# Mutations in a minibinder against a YbaB/EbfC family protein

The target was a YbaB/EbfC family nucleoid-associated protein from Nonomuraea.

Target sequence: MSDFYPEDLERITARAEEMLVHVERLKGEIDVVVGRGEAADGQVRVTAAASGRLMDVTLAPRALRLDAQKLAEAVLRAAQEAHDDAARQVDTIMAGPGTRQDDLDDERFAGLMEAFEASMDEQLQALEERHRHAP

Starting binder sequence: SEEDEILATIEETAGIVARFVEVTAIIVELIPPGENRDEAQRNLERLRRFLARYEEALAEGARERAR

Folding the sequences together gives this model.
């Protein structure tokens, strides 16, 4: 059938190493994302992480002259803009030239997993056979 | 010995799978909610089950050699 003994493990390792390099680079780029939003003519400013978690809310002193409902609406609008801005930056990172979409392709991942499963089953079977036939 | 070589191969493979679990977990955290993230999560769970089986095989081998 196939001559995959040492080549299968070497190929699996190489594919995993390539994927690790790409994912670590993406993580580094996403980790430094800061989404920004503002409302009320800049009197309310919000920042958000790539995850959508709000990082900071800043109110200019004059923002406190808004009634409670208008201030709440301004904060909500600024937060939504910060979240959307962070999401746009993540989308750009995921779609950028340094991103290999085929490295995250479902078919390639599934094939690698099937190779892992076949290798694991073969090795476990060899161990079980060894124990039954204790030479 | 031959059993030692088989166990070493199992340990090496388990190490590779563990690194792939780490990569897949990172990918799940980076992908927006949706079908791709759900599939990556299922793949992660599948890999974790396989890793656990290898860890059990290594533990069984260690107990047998200690006897």
């Amino acid at each position: 059938m196939s001559d995959f003994y040492p080549e299968d493990l070497e190929r699996i390792t190489a594919r995993a190493e390539e994927m690790l390099v790409h994912v670590e680079r993406l993580k580094g780029e996403i980790d430094v994302v800061v989404g920004r939003g503002e409302a009320a003519d800049g009197q309310v400013r919000v920042t958000a992480a790539a995850s959508g978690r709000l990082m900071d809310v800043t109110l200019a002193p004059r923002a406190l002259r808004l009634d409670a409902q208008k201030l709440a609406e301004a904060v909500l609008r600024a937060a939504q803009e910060a979240h959307d801005d962070a999401a746009r930056q993540v989308d750009t990172i995921m779609a950028g030239p340094g991103t290999r979409q085929d490295d995250l392709d479902d078919e390639r991942f599934a094939g690698l997993m099937e190779a892992f499963e076949a290798s694991m089953d073969e090795q476990l079977q060899a161990l079980e056979e060894r124990h039954r036939h204790a030479p | 010995s031959e059993e030692d070589e088989i166990l070493a191969t199992i340990e090496e493979t388990a190490g590779i799978v563990a690194r792939f679990v780490e990569v897949t977990a990172i990918i799940v955290e980076l992908i927006p909610p949706g079908e791709n993230r759900d599939e990556a999560q299922r793949n992660l769970e599948r890999l974790r089950r396989f890793l656990a089986r290898y860890e059990e095989a290594l533990a069984e081998g260690a107990r047998e050699r200690a006897r």

Nothing here was measured: every structure and every outcome came from a computational prediction.

## T9->N, I26->E and N43->Q

The variant combining T9->N, I26->E and N43->Q scored far above the starting design and became the baseline. In the binder's first helix, position 9 moved from target Q123 to L9, while position 26 left target V23 but stayed against K27, whose positive charge plausibly suited a glutamate. In the second helix, position 43 kept target F109 and let go of M113. No single mutation could be given the credit.

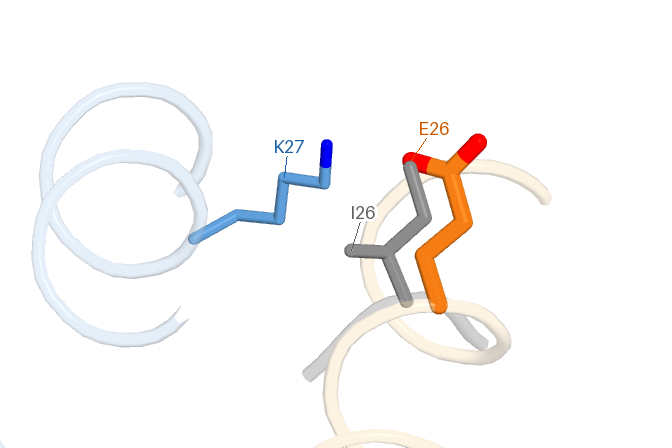
I26->E beside target K27, with the old binder laid onto the new pose, the old side chain in gray, the new one in orange and the target in blue. The close-ups each come from a single predicted structure, whose polar contacts are dashed; the text goes by what most predictions agree on, which may be fewer bonds.

## V23->Q and L47->I

With V23->Q and L47->I, the binder was predicted to bind far worse. Its V23 had rested against target V23 and E24, whereas glutamine touched L20 and hydrogen-bonded to K27, which lost its contact with binder E26. In the second helix, I47 kept target M113 but lost F109. Disturbed packing at either site could have been responsible.

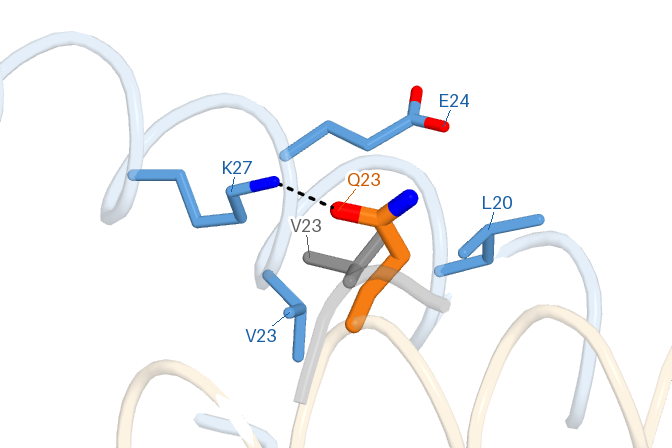
V23->Q among target L20, V23, E24 and K27.

## V23->Y, L30->I and I31->Q

Together, V23->Y, L30->I and I31->Q scored far below the baseline. At the end of the first helix, binder L30 had touched target K27, I30 and D31, and the loop residue I31 had met target I30 and V90. The variant could not be placed reliably on the target, so there were no new contacts to interpret.

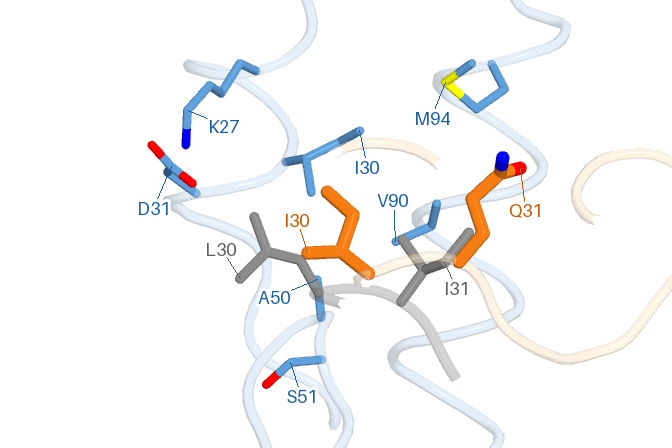
L30->I and I31->Q near target K27, I30, D31, S51 and V90.

## V23->I

On its own, V23->I scored level with the baseline and was not kept. Isoleucine lay against target V23 and E24 just as valine had, suggesting that an extra methyl group fitted but added little.

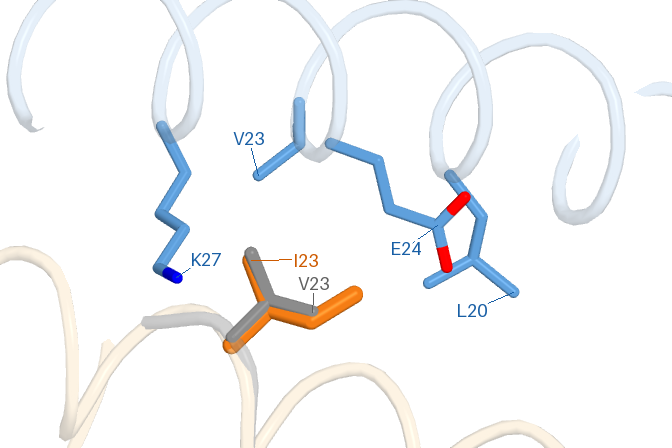
V23->I with target L20, V23, E24 and K27.

## I31->V

The loop mutation I31->V left predicted binding about the same, so isoleucine stayed. Valine preserved the contacts with target I30 and V90 and also reached M94. Either branched hydrocarbon seemed to serve this nonpolar patch.

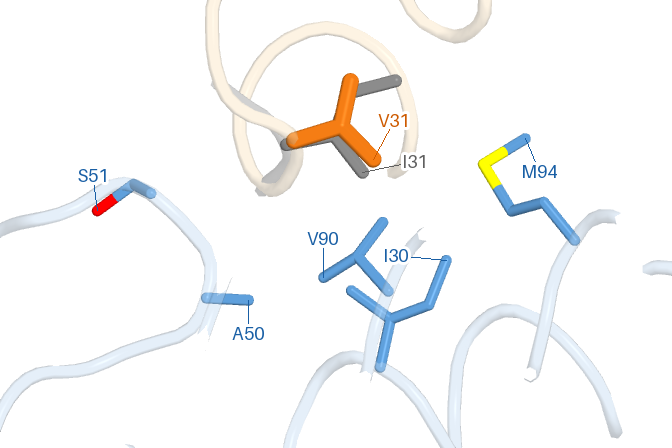
I31->V beside target I30, V90 and M94.

## P32->S and F50->W

Pairing P32->S with F50->W gave a variant that scored about even with the baseline, and neither mutation was retained. In the loop, serine traded proline's contacts with target S51 and V90 for hydrogen bonding to D91. In the second helix, tryptophan kept target E117 and M120 but exchanged M113 and F116 for D121 and L124. The binder also shifted on the target, and the gains and losses may have cancelled.

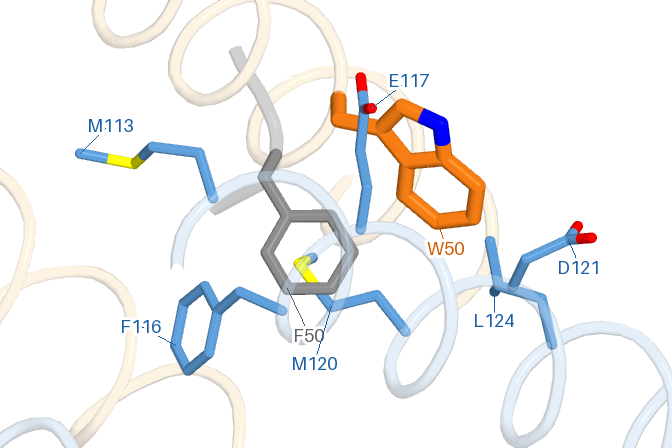
F50->W among target M113, F116, E117, M120, D121 and L124.

## V23->W

The V23->W variant was predicted to bind far worse. Where valine had sat against target V23 and E24, tryptophan left the complex without a dependable arrangement. This time the mutation stood alone, and a reasonable inference was that its rigid double ring was too bulky for the site.

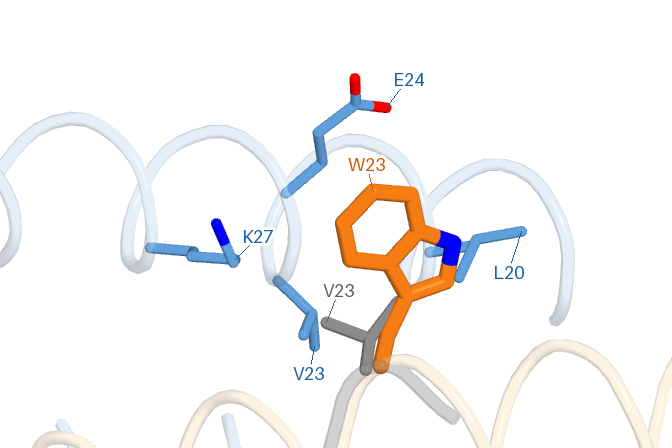
V23->W near target L20, V23, E24 and K27.

## I16->V and R46->A

Shortening two side chains, I16->V and R46->A, made little difference to predicted binding, and the baseline stood. Binder I16 had leaned on target T13, while valine only grazed T13, A16 and E17. Alanine at 46 gave up target M113 and a salt bridge to E117, touching F109 instead. That salt bridge appeared dispensable, at least in this pairing.

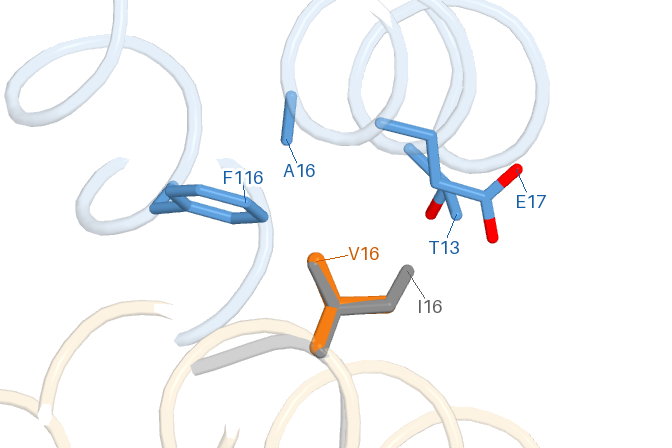
I16->V with target T13, A16, E17 and F116.

## L30->A

L30->A scored above the baseline and was carried forward. Alanine shed leucine's contacts with target K27, I30 and D31, yet preserved the backbone-to-backbone hydrogen bond with the target's loop residue S51. Meanwhile, binder I27 gained a contact with target I30. The smaller side chain may have let the end of the helix settle more comfortably.

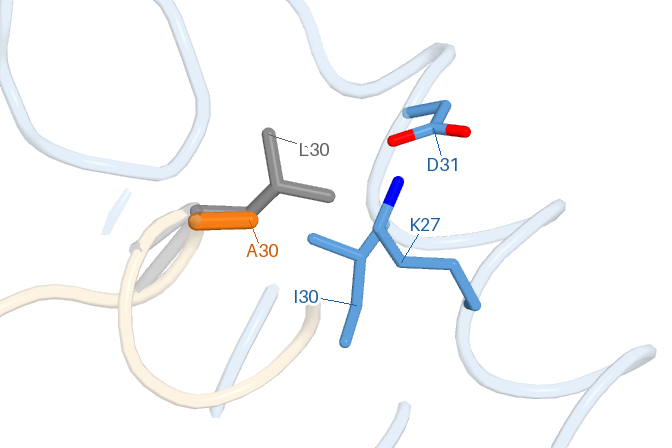
L30->A beside target K27, I30 and D31.

## F20->A and E39->R

With F20->A and E39->R, the design was predicted to bind far better, and it became the baseline. Binder E39 had placed a negative charge near target D106, and arginine turned that likely repulsion into a salt bridge. Binder F20 had touched target A16, M19, L20 and L112, of which alanine kept only L20. Elsewhere, binder N9 gained hydrogen bonds to target T13, Q123 and the backbone of L9. The charge reversal offered a ready explanation, but removing the ring could also have reseated the first helix, and neither mutation was tested alone.

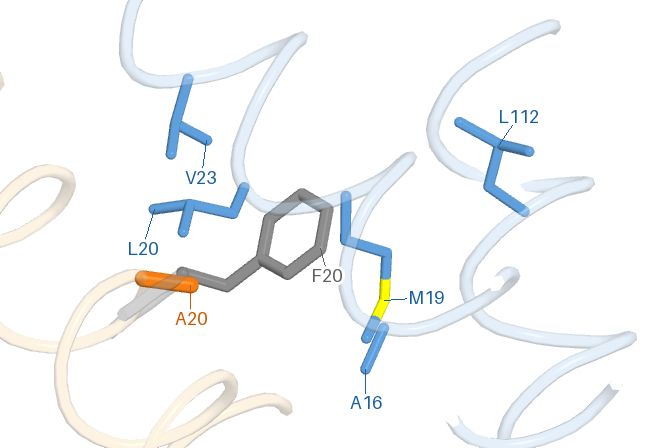
F20->A among target A16, M19, L20, V23 and L112.

## I31->N

I31->N scored below the new baseline. Asparagine left target I30 and V90 for M94, and the neighboring binder P32 lost V90 as well. Since valine had been tolerated here, the patch seemed to prefer a nonpolar side chain to an amide.

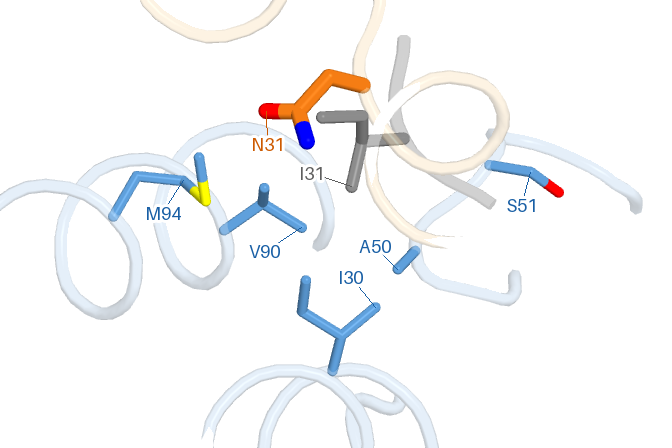
I31->N near target I30, V90 and M94.

## V23->K

Predicted binding was essentially unchanged by V23->K, and valine remained. Lysine touched target V23, E24 and K27, the same residues that valine met in this baseline. Its flexible hydrocarbon stem probably stood in for valine while leaving the charged tip exposed.

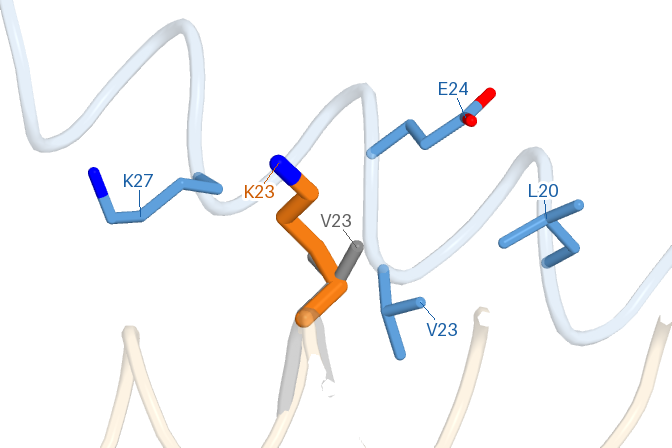
V23->K with target L20, V23, E24 and K27.

## I10->L, T13->S and N36->G

The variant carrying I10->L, T13->S and N36->G was predicted to bind worse. The binder shifted, with position 10 moving from target Q123 to M120. Binder T13 had hydrogen-bonded to the target's own T13 and touched F116, but serine merely brushed that threonine. In the second helix, glycine removed the hydrogen bond from position 36 to target D91 and scarcely reached M94. Lost hydrogen bonds or a more flexible helix could each have contributed.

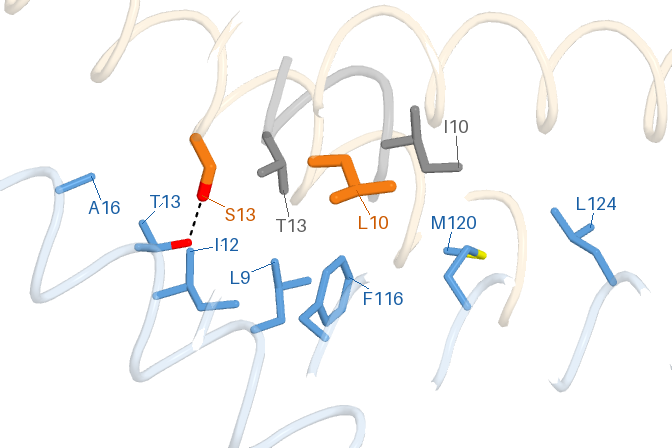
T13->S and I10->L near target L9, T13, F116 and M120.

## Q43->Y

Q43->Y scored on a par with the baseline and was set aside. Tyrosine reproduced glutamine's hydrogen bond to target D106 and its contacts with F109 and M113. Two quite different side chains, each with a polar tip, apparently did the same job.

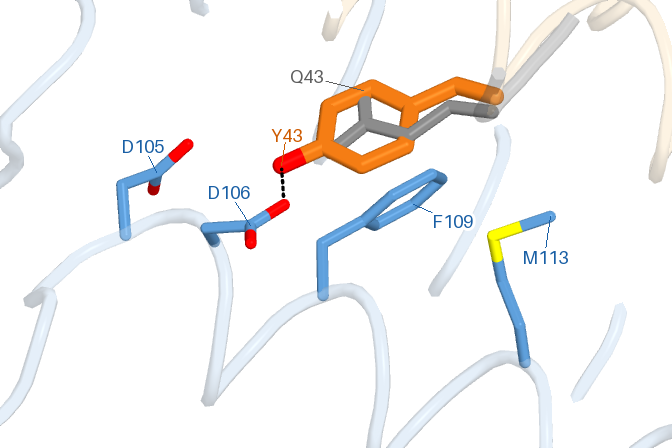
Q43->Y beside target D105, D106, F109 and M113.

## T13->Q, N36->E and A57->I

Combining T13->Q, N36->E and A57->I put the variant below the baseline. Binder Q13 touched target I12 and T13 and hydrogen-bonded to Q123 rather than T13, while binder N9 lost its hydrogen bonds to target L9, T13 and Q123. Binder E36 kept target M94 but lost the bond to D91, a poor partner for another acid. Position 57 went from skimming target L124 and L127 to resting on L124. The disrupted polar contacts seemed the likeliest cost, though the mutations were not separated.

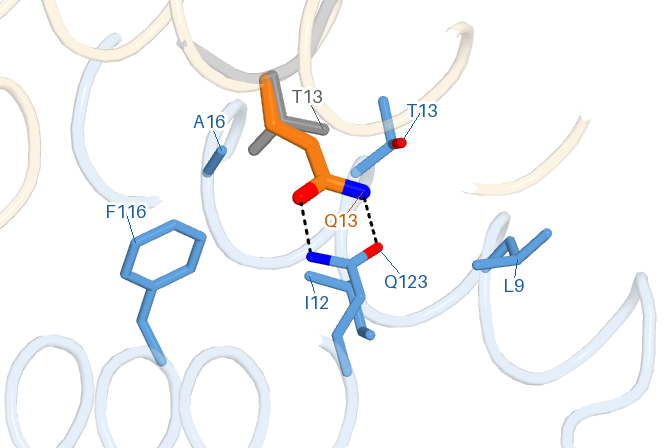
T13->Q among target L9, I12, T13, F116 and Q123.

## E2->D, E12->L and I27->K

After E2->D, E12->L and I27->K, predicted binding was far worse, and no trustworthy placement emerged. In the baseline, binder E2 had formed a salt bridge with target R130, and binder E12 had hardly reached target T13. Binder I27 had nestled among target V23, L26, K27 and I30. A lysine in that largely nonpolar site, beside another lysine, was a plausible but unproven cause.

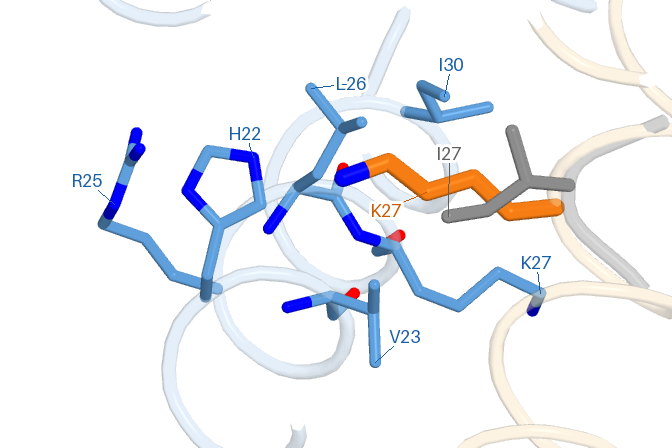
I27->K, with the variant laid onto the earlier design's pose, near target V23, L26, K27 and I30.

## V23->F and T24->Q

The pair V23->F and T24->Q scored much like the baseline and was not adopted. Phenylalanine kept valine's contacts with target V23, E24 and K27 and added L20. Position 24 stayed peripheral, lightly touching target V23 and now F109. An aromatic ring could thus fit at binder position 23, at least in this background.

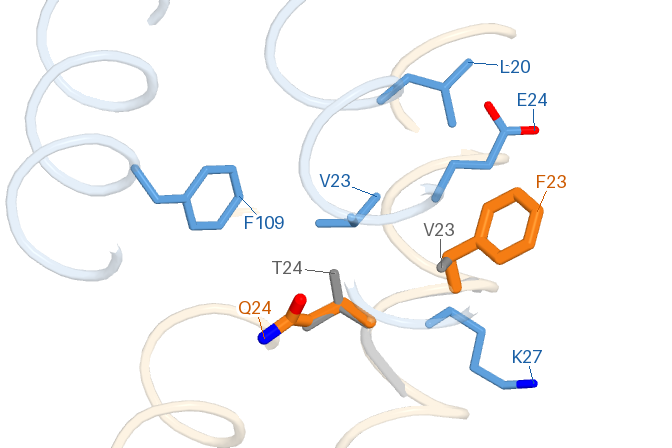
V23->F and T24->Q with target L20, V23, E24, K27 and F109.

## E3->W and F50->W

With E3->W and F50->W, the binder was predicted to bind worse. Its W3 lay against target L127, R130 and H131 but lacked glutamate's hydrogen bond to H131. Binder W50 gained a hydrogen bond to target E117 while losing M19 and M120, and binder I6 lost target A126 and L127. Because F50->W had also appeared in a neutral pair, the decline could not be pinned on it alone.

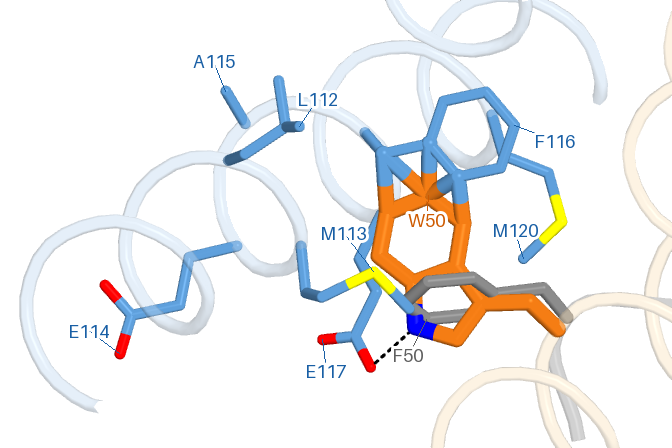
F50->W beside target M113, F116, E117 and M120.

## T13->N, A20->I and V23->I

The combination T13->N, A20->I and V23->I scored about the same as the baseline, which stayed in place. Binder N13 preserved the hydrogen bond to target T13, though it lost F116. Binder I20 added target M19 and V23 to alanine's contact with L20, while binder I23 kept target V23 and K27 but lost E24. Binder R19 also lost its salt bridge to target E24, so any benefit from the added packing may have been offset.

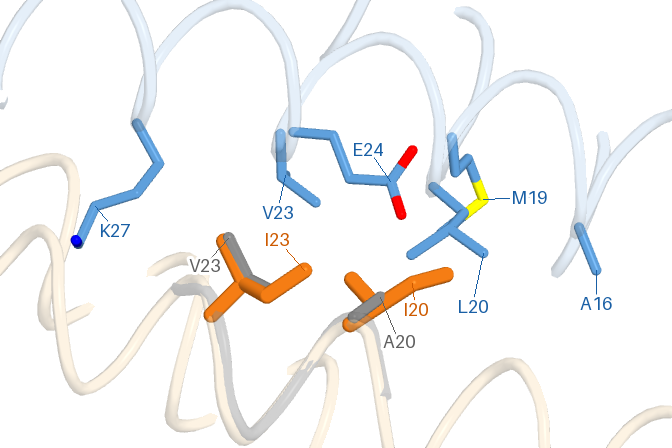
V23->I and A20->I among target M19, L20, V23, E24 and K27.

## The resulting design and what the predictions favored

The best design carried T9->N, F20->A, I26->E, L30->A, E39->R and N43->Q. It scored far above the start, and its interface was predicted with confidence.

Final binder sequence: SEEDEILANIEETAGIVARAVEVTAEIVEAIPPGENRDRAQRQLERLRRFLARYEEALAEGARERAR

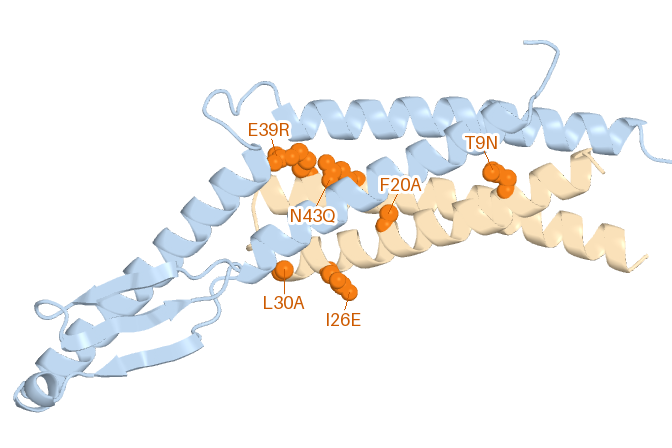
The whole final complex, with the target in pale blue, the binder in pale orange and the side chains that differ from the start as orange spheres.

The predictions favored two helices laying nonpolar side chains along the target's helices. Binder I6 and L7 covered target L127, and binder V17, L47, F50 and Y54 covered the surface around target M113, F116 and M120, although none of these was varied alone. Binder I27 and I31 met the patch around target I30 and V90, with isoleucine or valine both serving at 31.

Around that core, the favored design matched charges and hydrogen bonds. Binder R39 faced target D106, binder E26 lay by target K27, and binder E2 paired with target R130. Short polar side chains at binder positions 9, 13 and 36 bonded to target T13, Q123 and D91, while position 43 accepted glutamine or tyrosine. Size was no virtue in itself: alanine outscored leucine at 30 and sufficed at 20, and position 23 tolerated several replacements without improving on valine.

The predictions argued most directly against tryptophan at binder position 23 and asparagine at 31. On the weaker evidence of combined mutations, they also favored keeping acidic side chains away from target D106 and D91, keeping lysine out of binder position 27, and leaving the hydrogen bonds around binder N9 and T13 intact.